The target is an acyl carrier protein from Streptomyces.

Target sequence: MAVLSDELVECLIQGLGVPPDTIAPDATFEDLGLDSLALLELTVIYQEKTGYEPTGITPQSTLLEASTALQAHDDPAGAAPPLAKGTP

Starting antibody Fv, with each chain numbered sequentially: VH: EVQLVESGGGVVQPGRSLRLSCAASGFTFSDSVMHWVRQAPGKGPEWVAVIFTNGGNTHSADSVKGRFTISRDNSFNTLYLQMNSLGPEDTAVYYCARIRYDPRREEYSEGFDFWGQGTLVTVSS VL: QSVLTQPPSVSGAPGQRVTISCTGSSSNIGSFFSVHWYQQLPGRAPKLLIFDDDERPSGVPDRFSGSKSGTSASLAITGLQTEDEAYYYCQSWDLSLIAAVFGGGTKVTVL

The two are predicted to dock like this:
Amino acid sequence: MAVLSDELVECLIQGLGVPPDTIAPDATFEDLGLDSLALLELTVIYQEKTGYEPTGITPQSTLLEASTALQAHDDPAGAAPPLAKGTP
Amino acid sequence: EVQLVESGGGVVQPGRSLRLSCAASGFTFSDSVMHWVRQAPGKGPEWVAVIFTNGGNTHSADSVKGRFTISRDNSFNTLYLQMNSLGPEDTAVYYCARIRYDPRREEYSEGFDFWGQGTLVTVSS
Amino acid sequence: QSVLTQPPSVSGAPGQRVTISCTGSSSNIGSFFSVHWYQQLPGRAPKLLIFDDDERPSGVPDRFSGSKSGTSASLAITGLQTEDEAYYYCQSWDLSLIAAVFGGGTKVTVL
């Protein structure tokens, strides 16, 4: 089982002010109350923080789905295995 | 009545700077996500930059990144665009624009519901 | 070159129907962002005509309508009138560019 991206969660809480108690792996961005403009702002904050182009962020994505896509994409070398490790 | 009035345009030589202003009235400026959009003669609009409400996050188009800075002063209801290292490709009418809000759904759309009349910037030797 | 593709011109007689296409890609129109349309009269700023694919702002007549399918959108004008002679632009957002993107514009001529 994959884990939530620390970077994504930090962007949600610190960047957009999402209440920490609403953060759950199976919540969608829509469940958090984020409209298209808020998702645009999230992609800006994520790219500024990480340097990577955000992928997998859609209104219907769960936080876990988005975390998995972002973690696979954030490999700067491009040669690393797509899923570095499984988690519990 | 919503009003957006741009100023600060003019004719400048390449390599120079200009600062554009947009005076806003008739709405709660501090709650609005604001943009600059430009339009070169005979061409379609080109988005330039956005400034969000909380925290003042900003983002700019690749074509102006590093040269243009969007900012705001909520106490004077004013949006700014600092334009440095201007070249001929920056010649355009510059509009400030507001993101549409739907009060019945309490959510924003991604379209621009109000545009100012624009201020012309001409970069020419 | 504009990210969204529109025909450069369309024309029709008064009372006819004209349509304007707007073609994008999976990173913009084909994503979760909507398509918006603007009317621009000569010497004027653009004015929002259609938002969120098919919604009309207050004051826009119902002879203007929008639709979206896949990576393309369309604006239709029925009952064409002489005051409809203007430039029309489509707009969306692009996930890869993290930017608003516009079409190059379509001039509607009323014959």
């Amino acid at each position: 089982m994959a884990v939530l991206s620390d970077e994504l969660v930090e962007c949600l809480i610190q960047g957009l002010g999402v209440p920490p108690d609403t953060i759950a792996p199976d919540a969608t961005f829509e469940d958090l109350g984020l409209d298209s403009l808020a998702l645009l702002e999230l992609t800006v904050i994520y790219q500024e923080k990480t340097g990577y182009e955000p992928t997998g962020i859609t209104p219907q994505s769960t936080l876990l789905e988005a975390s998995t896509a972002l973690q696979a994409h954030d490999d700067p070398a491009g040669a690393a295995p797509p899923l570095a490790k499984g988690t519990p | 009545e919503v009003q957006l009035v741009e100023s600060g345009g003019g004719v400048v030589q390449p390599g120079r700077s200009l600062r554009l202003s947009c005076a806003a009235s008739g709405f709660t400026f501090s709650d609005s996500v604001m943009h600059w959009v430009r339009q070169a003669p005979g061409k379609g609009p080109e988005w330039v930059a956005v400034i969000f409400t909380n925290g003042g996050n900003t983002h700019s188009a690749d074509s102006v990144k590093g040269r243009f800075t969007i900012s705001r002063d909520n106490s004077f209801n004013t949006l700014y665009l600092q334009m440095n290292s201007l070249g001929p490709e920056d010649t355009a009418v510059y509009y400030c624009a507001r993101i549409r809000y739907d009060p019945r759904r309490e959510e924003y759309s991604e379209g621009f519901d109000f545009w100012g009349q624009g201020t012309l910037v001409t970069v020419s030797s | 070159q504009s990210v969204l593709t529109q025909p450069p011109s369309v024309s029709g007689a008064p009372g006819q129907r004209v349509t304007i296409s707007c073609t994008g890609s999976s990173s913009n129109i084909g994503s979760f962002f909507s398509v918006h349309w603007y009317q621009q009269l000569p010497g004027r700023a653009p004015k929002l005509l259609i938002f969120d694919d098919d919604e009309r702002p207050s004051g826009v007549p119902d002879r203007f309508s929008g639709s979206k399918s896949g990576t393309s959108a369309s604006l239709a004008i029925t009952g064409l009138q002489t005051e409809d002679e203007a430039y029309y632009y489509c707009q969306s957002w692009d996930l890869s560019l993290i930017a608003a993107v516009f079409g190059g514009g379509t001039k509607v001529t009323v014959l």

All structures and binding effects described here come from computer prediction, not from laboratory measurement.

What does heavy-chain F52M do in CDR-H2?

Result: It is predicted to destabilize the complex severely, and the starting design remains the running best. F52 lies against the target's helical L37, L40 and E41, whereas the methionine variant has no reliable binding position. A flexible chain probably cannot replace the broad, rigid ring.

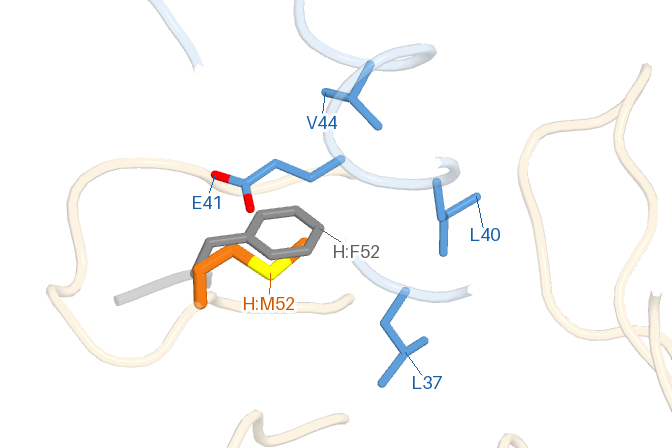
Heavy-chain F52M near target L37, L40, E41 and V44, with the old side chain gray, the new one orange and the target's residues blue. Only one of the repeated predictions is pictured each time, with dashes for its possible hydrogen bonds; only those that persist from model to model count as bonds in the text.

How does heavy-chain N57H/E107S fare with light-chain S96T?

Result: The set is expected to hurt and is dropped. In CDR-H2, H57 keeps the contact with target I45 but lacks the hydrogen bond from N57 to target E41, a plausible cost. The other two positions only graze the target before and after, while light-chain F33 loses touch with target L40.

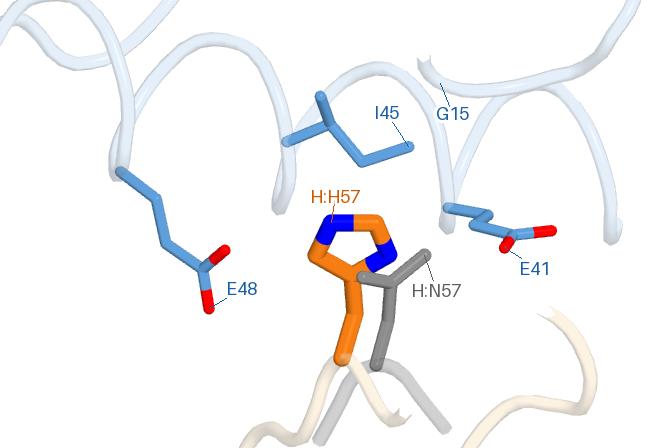
Heavy-chain N57H with target G15, E41, I45 and E48.

What happens when heavy-chain F52I joins light-chain F32Q/F33V?

Result: The combination is expected to hurt badly and is discarded. In CDR-L1, F32 normally covers target S36, L39, T58 and P59, and F33 meets S36 and L40. With these rings and heavy-chain F52 replaced, no dependable pose emerges. Lost nonpolar surface is a likely cause, though no single mutation can be blamed.

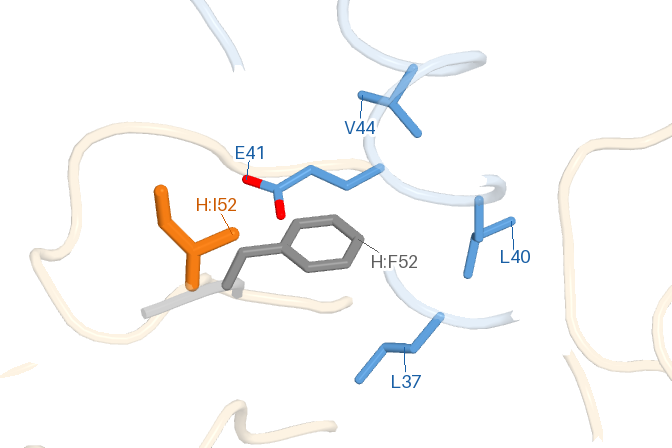
Heavy-chain F52I, laid onto the earlier design's pose, with target L37, L40, E41 and V44.

What about light-chain F32E/F33V on its own?

Result: A large predicted destabilization rules the pair out. The antibody cannot be placed with confidence even with heavy-chain F52 intact, which suggests that at least one CDR-L1 ring matters in its own right. Glutamate would put a charge beside the target's nonpolar L39 and P59, and valine has less reach than phenylalanine.

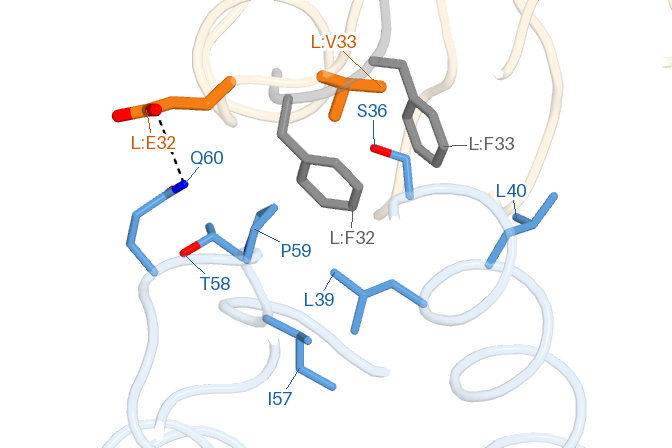
Light-chain F32E/F33V with target S36, L39, L40, I57, T58, P59 and Q60.

How does the complex respond to heavy-chain F52R with light-chain S96N?

Result: It is predicted to be much less stable, so neither mutation stays. Arginine could in principle pair with target E41, but no trustworthy pose appears. Since S96 in CDR-L3 only brushes target E53, the missing ring is the likelier cause.

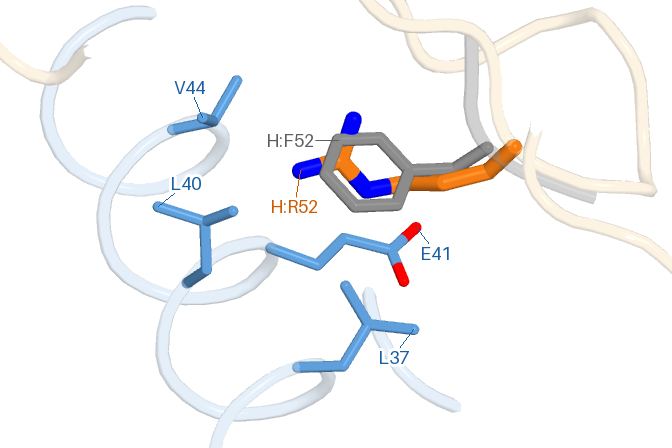
Heavy-chain F52R, laid onto the earlier design's pose, with target L37, L40, E41 and V44.

What follows from heavy-chain F52G/H59F/E110Y?

Result: This trio is expected to hurt greatly and is set aside. The binding position becomes uncertain. Glycine removes the ring beside target L37, H59F alters the contact with target V44, and E110Y removes the CDR-H3 carboxylate that hydrogen-bonds to target S36. Any of these could contribute.

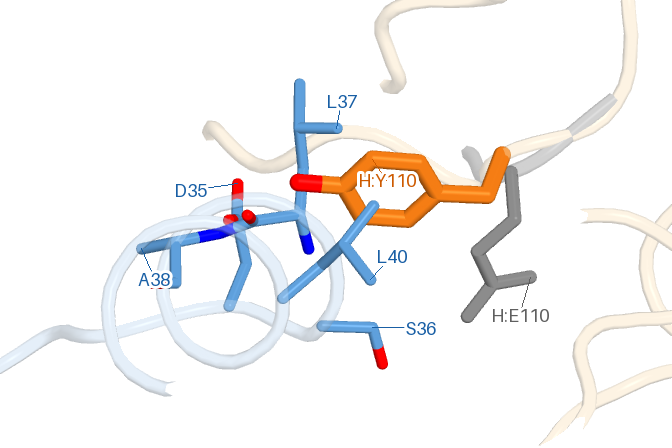
Heavy-chain E110Y, laid onto the earlier design's pose, with target D35, S36, L37, A38 and L40.

What comes of heavy-chain G55Y/Y108F with light-chain W93L?

Result: Together they are predicted to stabilize the complex, and this becomes the running best. In CDR-H3, F108 keeps the contact with target L37 and the hydrogen bond to target D35, which uses the backbone and needs no hydroxyl. L93 in CDR-L3 meets target L40 as tryptophan did, and Y55 in CDR-H2 has no consistent partner at this stage.

Nearby, heavy-chain N57 settles against target E41, and light-chain I98 gains a contact with target L40 as light-chain F33 loses one. Repacking may explain the gain, but the contacts single out no mutation.

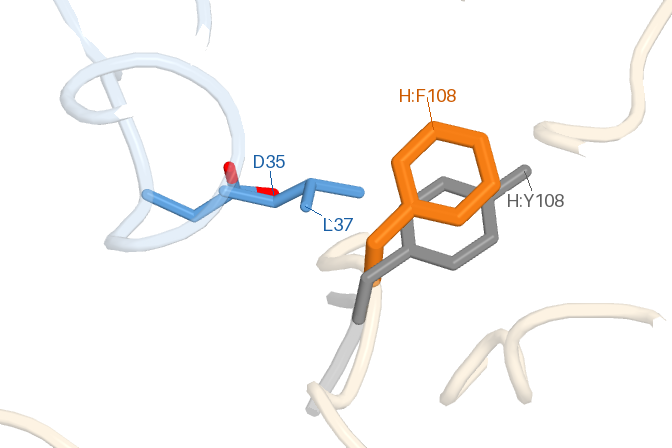
Heavy-chain Y108F with target D35 and L37.

What is the effect of heavy-chain F52Y with light-chain F33Y?

Result: The pair is predicted to destabilize the complex sharply and is not kept. In the running best, F52 touches target L37 and E41, and F33 touches target S36. Adding a hydroxyl to each leaves no convincing pose, so one or both sites may lack room or a partner for a polar tip.

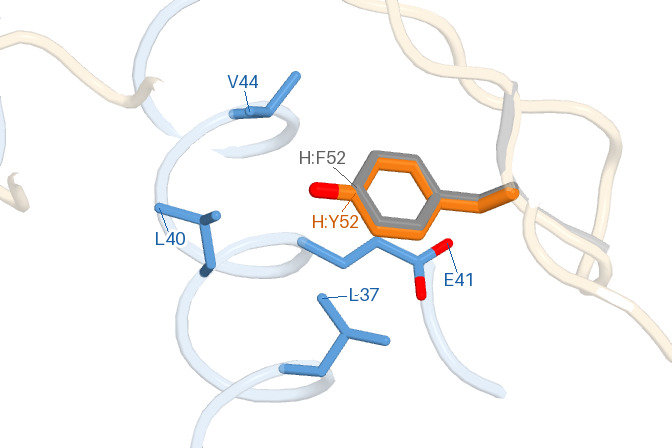
Heavy-chain F52Y with target L37, L40, E41 and V44.

How does light-chain F32H perform?

Result: It is expected to hurt considerably, and F32 stays. Histidine gives up the contacts with target S36, L39, T58 and P59 and only skims Q60. The antibody shifts, bringing light-chain L95 against target L40 and T43 in place of light-chain I98. This lone mutation suggests that the site needs a larger, less polar ring.

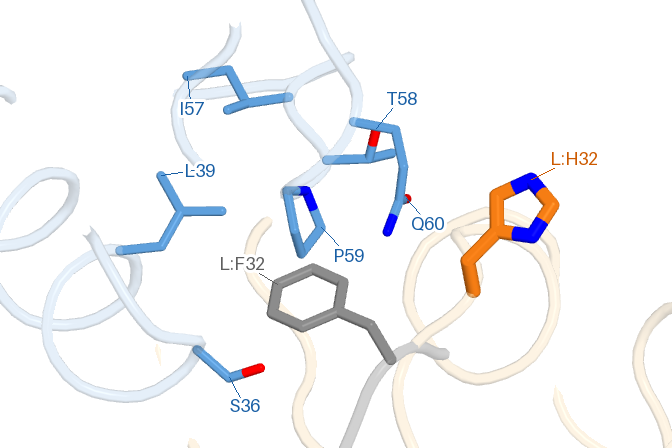
Light-chain F32H with target S36, L39, I57, T58, P59 and Q60.

What does heavy-chain T58W/E107R bring?

Result: Predicted stability is essentially unchanged, and the running best stands. Like threonine, W58 in CDR-H2 only grazes target V44 and E48, so its bulk seems to go unused. R107 in CDR-H3 rests against target D35 as glutamate did, without a salt bridge.

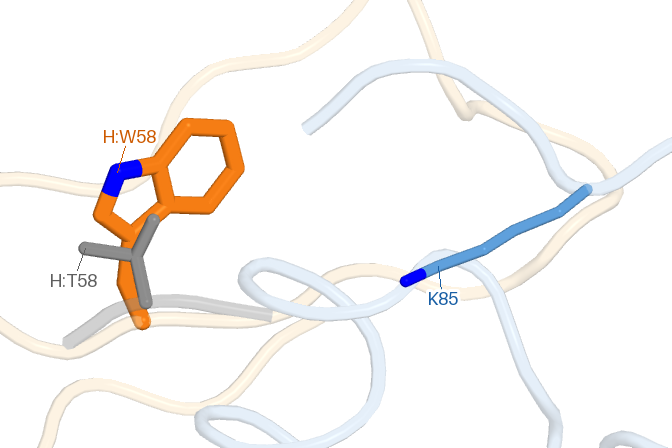
Heavy-chain T58W with target K85.

And heavy-chain E107K by itself?

Result: It is expected to make little difference and is not adopted. Lysine also sits against target D35 without forming a salt bridge. With glutamate, arginine and lysine faring alike, this position may be too exposed to water for charge to matter much.

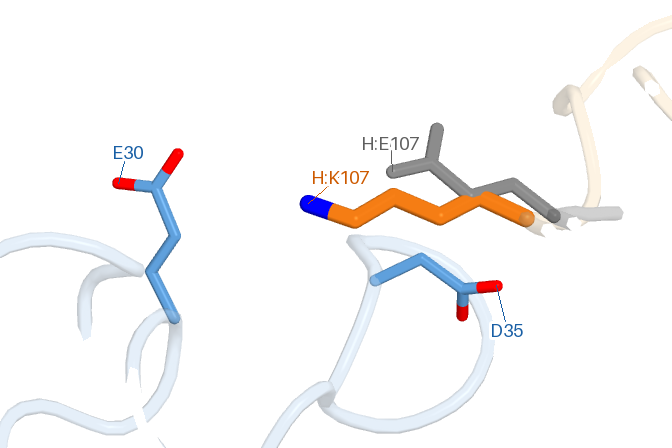
Heavy-chain E107K with target E30 and D35.

What does light-chain I98K do in CDR-L3?

Result: It is predicted to stabilize the complex and joins the running best. Isoleucine touched target L40 and T43. Lysine leaves L40, runs along T43, V44, Q47 and P54, hydrogen-bonds to Q47 and forms a salt bridge with E53. Its hydrocarbon stem appears to suit the helix surface while carrying the charged tip to polar partners.

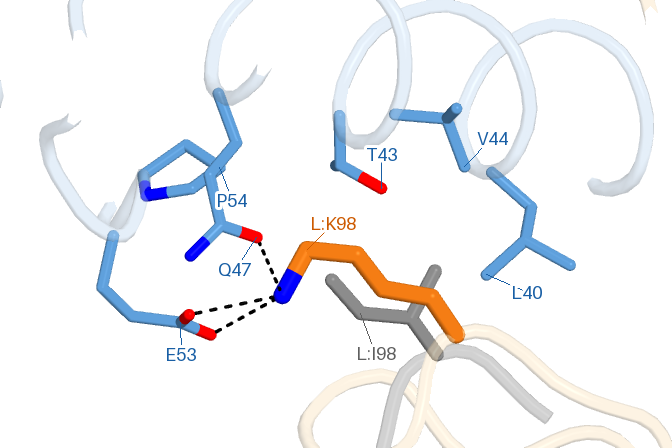
Light-chain I98K with target L40, T43, V44, Q47, E53 and P54.

How does heavy-chain I99N work with light-chain S96H?

Result: The pair is expected to help, and both mutations are carried forward. N99 in CDR-H3 sits against target L37, which isoleucine hardly reached. H96, longer than serine, turns a glancing contact with the target's loop residue E53 into a hydrogen bond. Either change could account for the gain.

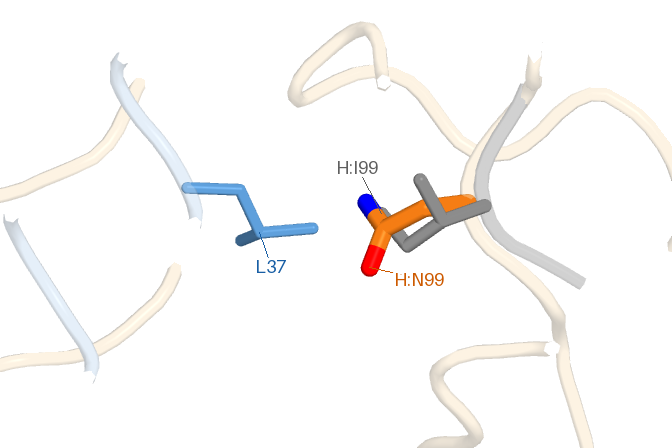
Heavy-chain I99N with target L37.

What happens with light-chain D94N/L95N/A99Y?

Result: These CDR-L3 mutations are predicted to destabilize the complex and are left out. Positions 94 and 95 remain marginal to target L40 and E53, respectively. Y99 makes fuller contact with L40 than alanine did, but light-chain K98 loses its packing and hydrogen bond with target Q47. That loss may outweigh the added contact.

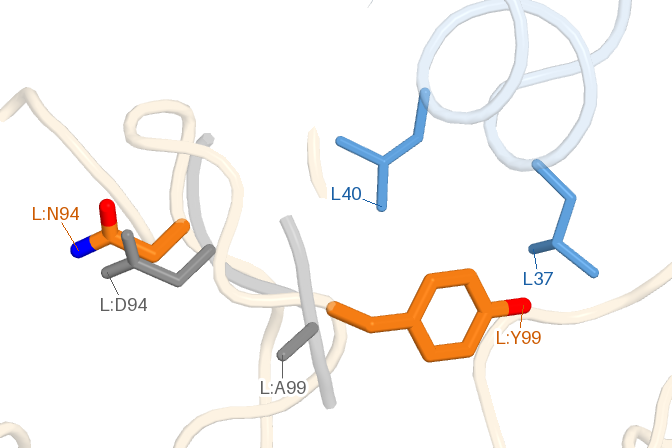
Light-chain A99Y and D94N with target L37 and L40.

What results from heavy-chain E110N with light-chain F32I/K98N?

Result: The set is expected to hurt substantially, leaving the running best in place. N110 loses the hydrogen bond to target S36, and I32 retains only target P59 from the ring's patch. N98 touches target L40 but forfeits the bonds to Q47 and E53. Heavy-chain N99 also leaves target L37, and heavy-chain E107 comes close to the like-charged target D35. The damage is probably shared.

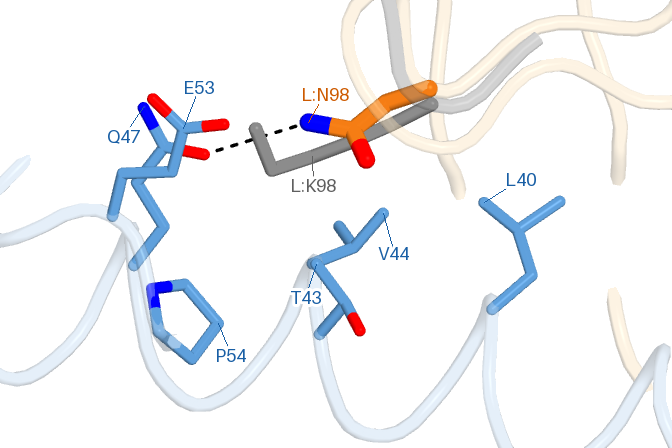
Light-chain K98N with target L40, T43, V44, Q47, E53 and P54.

How does heavy-chain F52R/N54G fare with light-chain K98N?

Result: The complex is predicted to be far less stable, and the mutations are rejected. R52 touches target L37 and forms a salt bridge with E41, while G54 loses asparagine's faint contacts with target G15, L16 and E41. N98 hydrogen-bonds to target T43 and touches V44, but no longer reaches Q47 or E53. Heavy-chain V33 and N57 also lose their contacts with target L37 and I45, respectively. The new polar bonds apparently cannot make up for these losses.

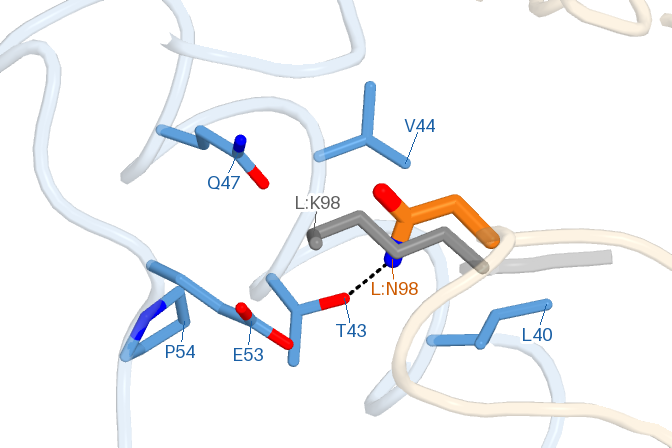
Light-chain K98N with target L40, T43, V44, Q47, E53 and P54.

The best design overall carries heavy-chain G55Y/I99N/Y108F and light-chain W93L/S96H/I98K. It is predicted to form a much more stable complex than the starting design, with a confidently modelled interface in which heavy-chain Y55 now lies against target Q14, G15, L16 and G17.

Final sequence: VH: EVQLVESGGGVVQPGRSLRLSCAASGFTFSDSVMHWVRQAPGKGPEWVAVIFTNYGNTHSADSVKGRFTISRDNSFNTLYLQMNSLGPEDTAVYYCARNRYDPRREEFSEGFDFWGQGTLVTVSS VL: QSVLTQPPSVSGAPGQRVTISCTGSSSNIGSFFSVHWYQQLPGRAPKLLIFDDDERPSGVPDRFSGSKSGTSASLAITGLQTEDEAYYYCQSLDLHLKAAVFGGGTKVTVL

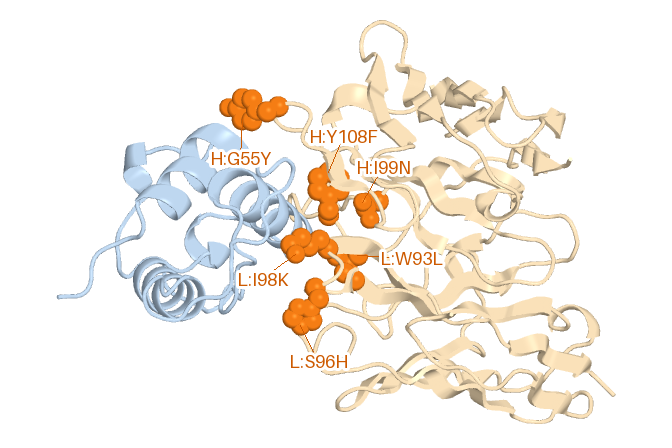
The whole final complex, with the target pale blue, the binder pale orange and the side chains that differ from the start as orange spheres.

For this target, the predictions favor mostly nonpolar cover for its helical L37, L39 and L40. That means phenylalanine at heavy-chain 52 beside L37, supported by heavy-chain V33 and F108, and phenylalanine at light-chain 32 across L39 and the T58–P59 loop. Light-chain F33 is best retained, and leucine at light-chain 93 is enough to meet L40.

Around this core, they favor polar groups that reach specific target partners: heavy-chain N57 to E41, heavy-chain E110 to S36, the heavy-chain 108 backbone to D35, light-chain H96 to E53, and a long, positive light-chain K98 to Q47 and E53. They argue against replacing either key phenylalanine, even with another ring, and against shortening K98 or disturbing its hold on Q47. Extra bulk at heavy-chain 58 and charge reversal at heavy-chain 107 bring no predicted benefit.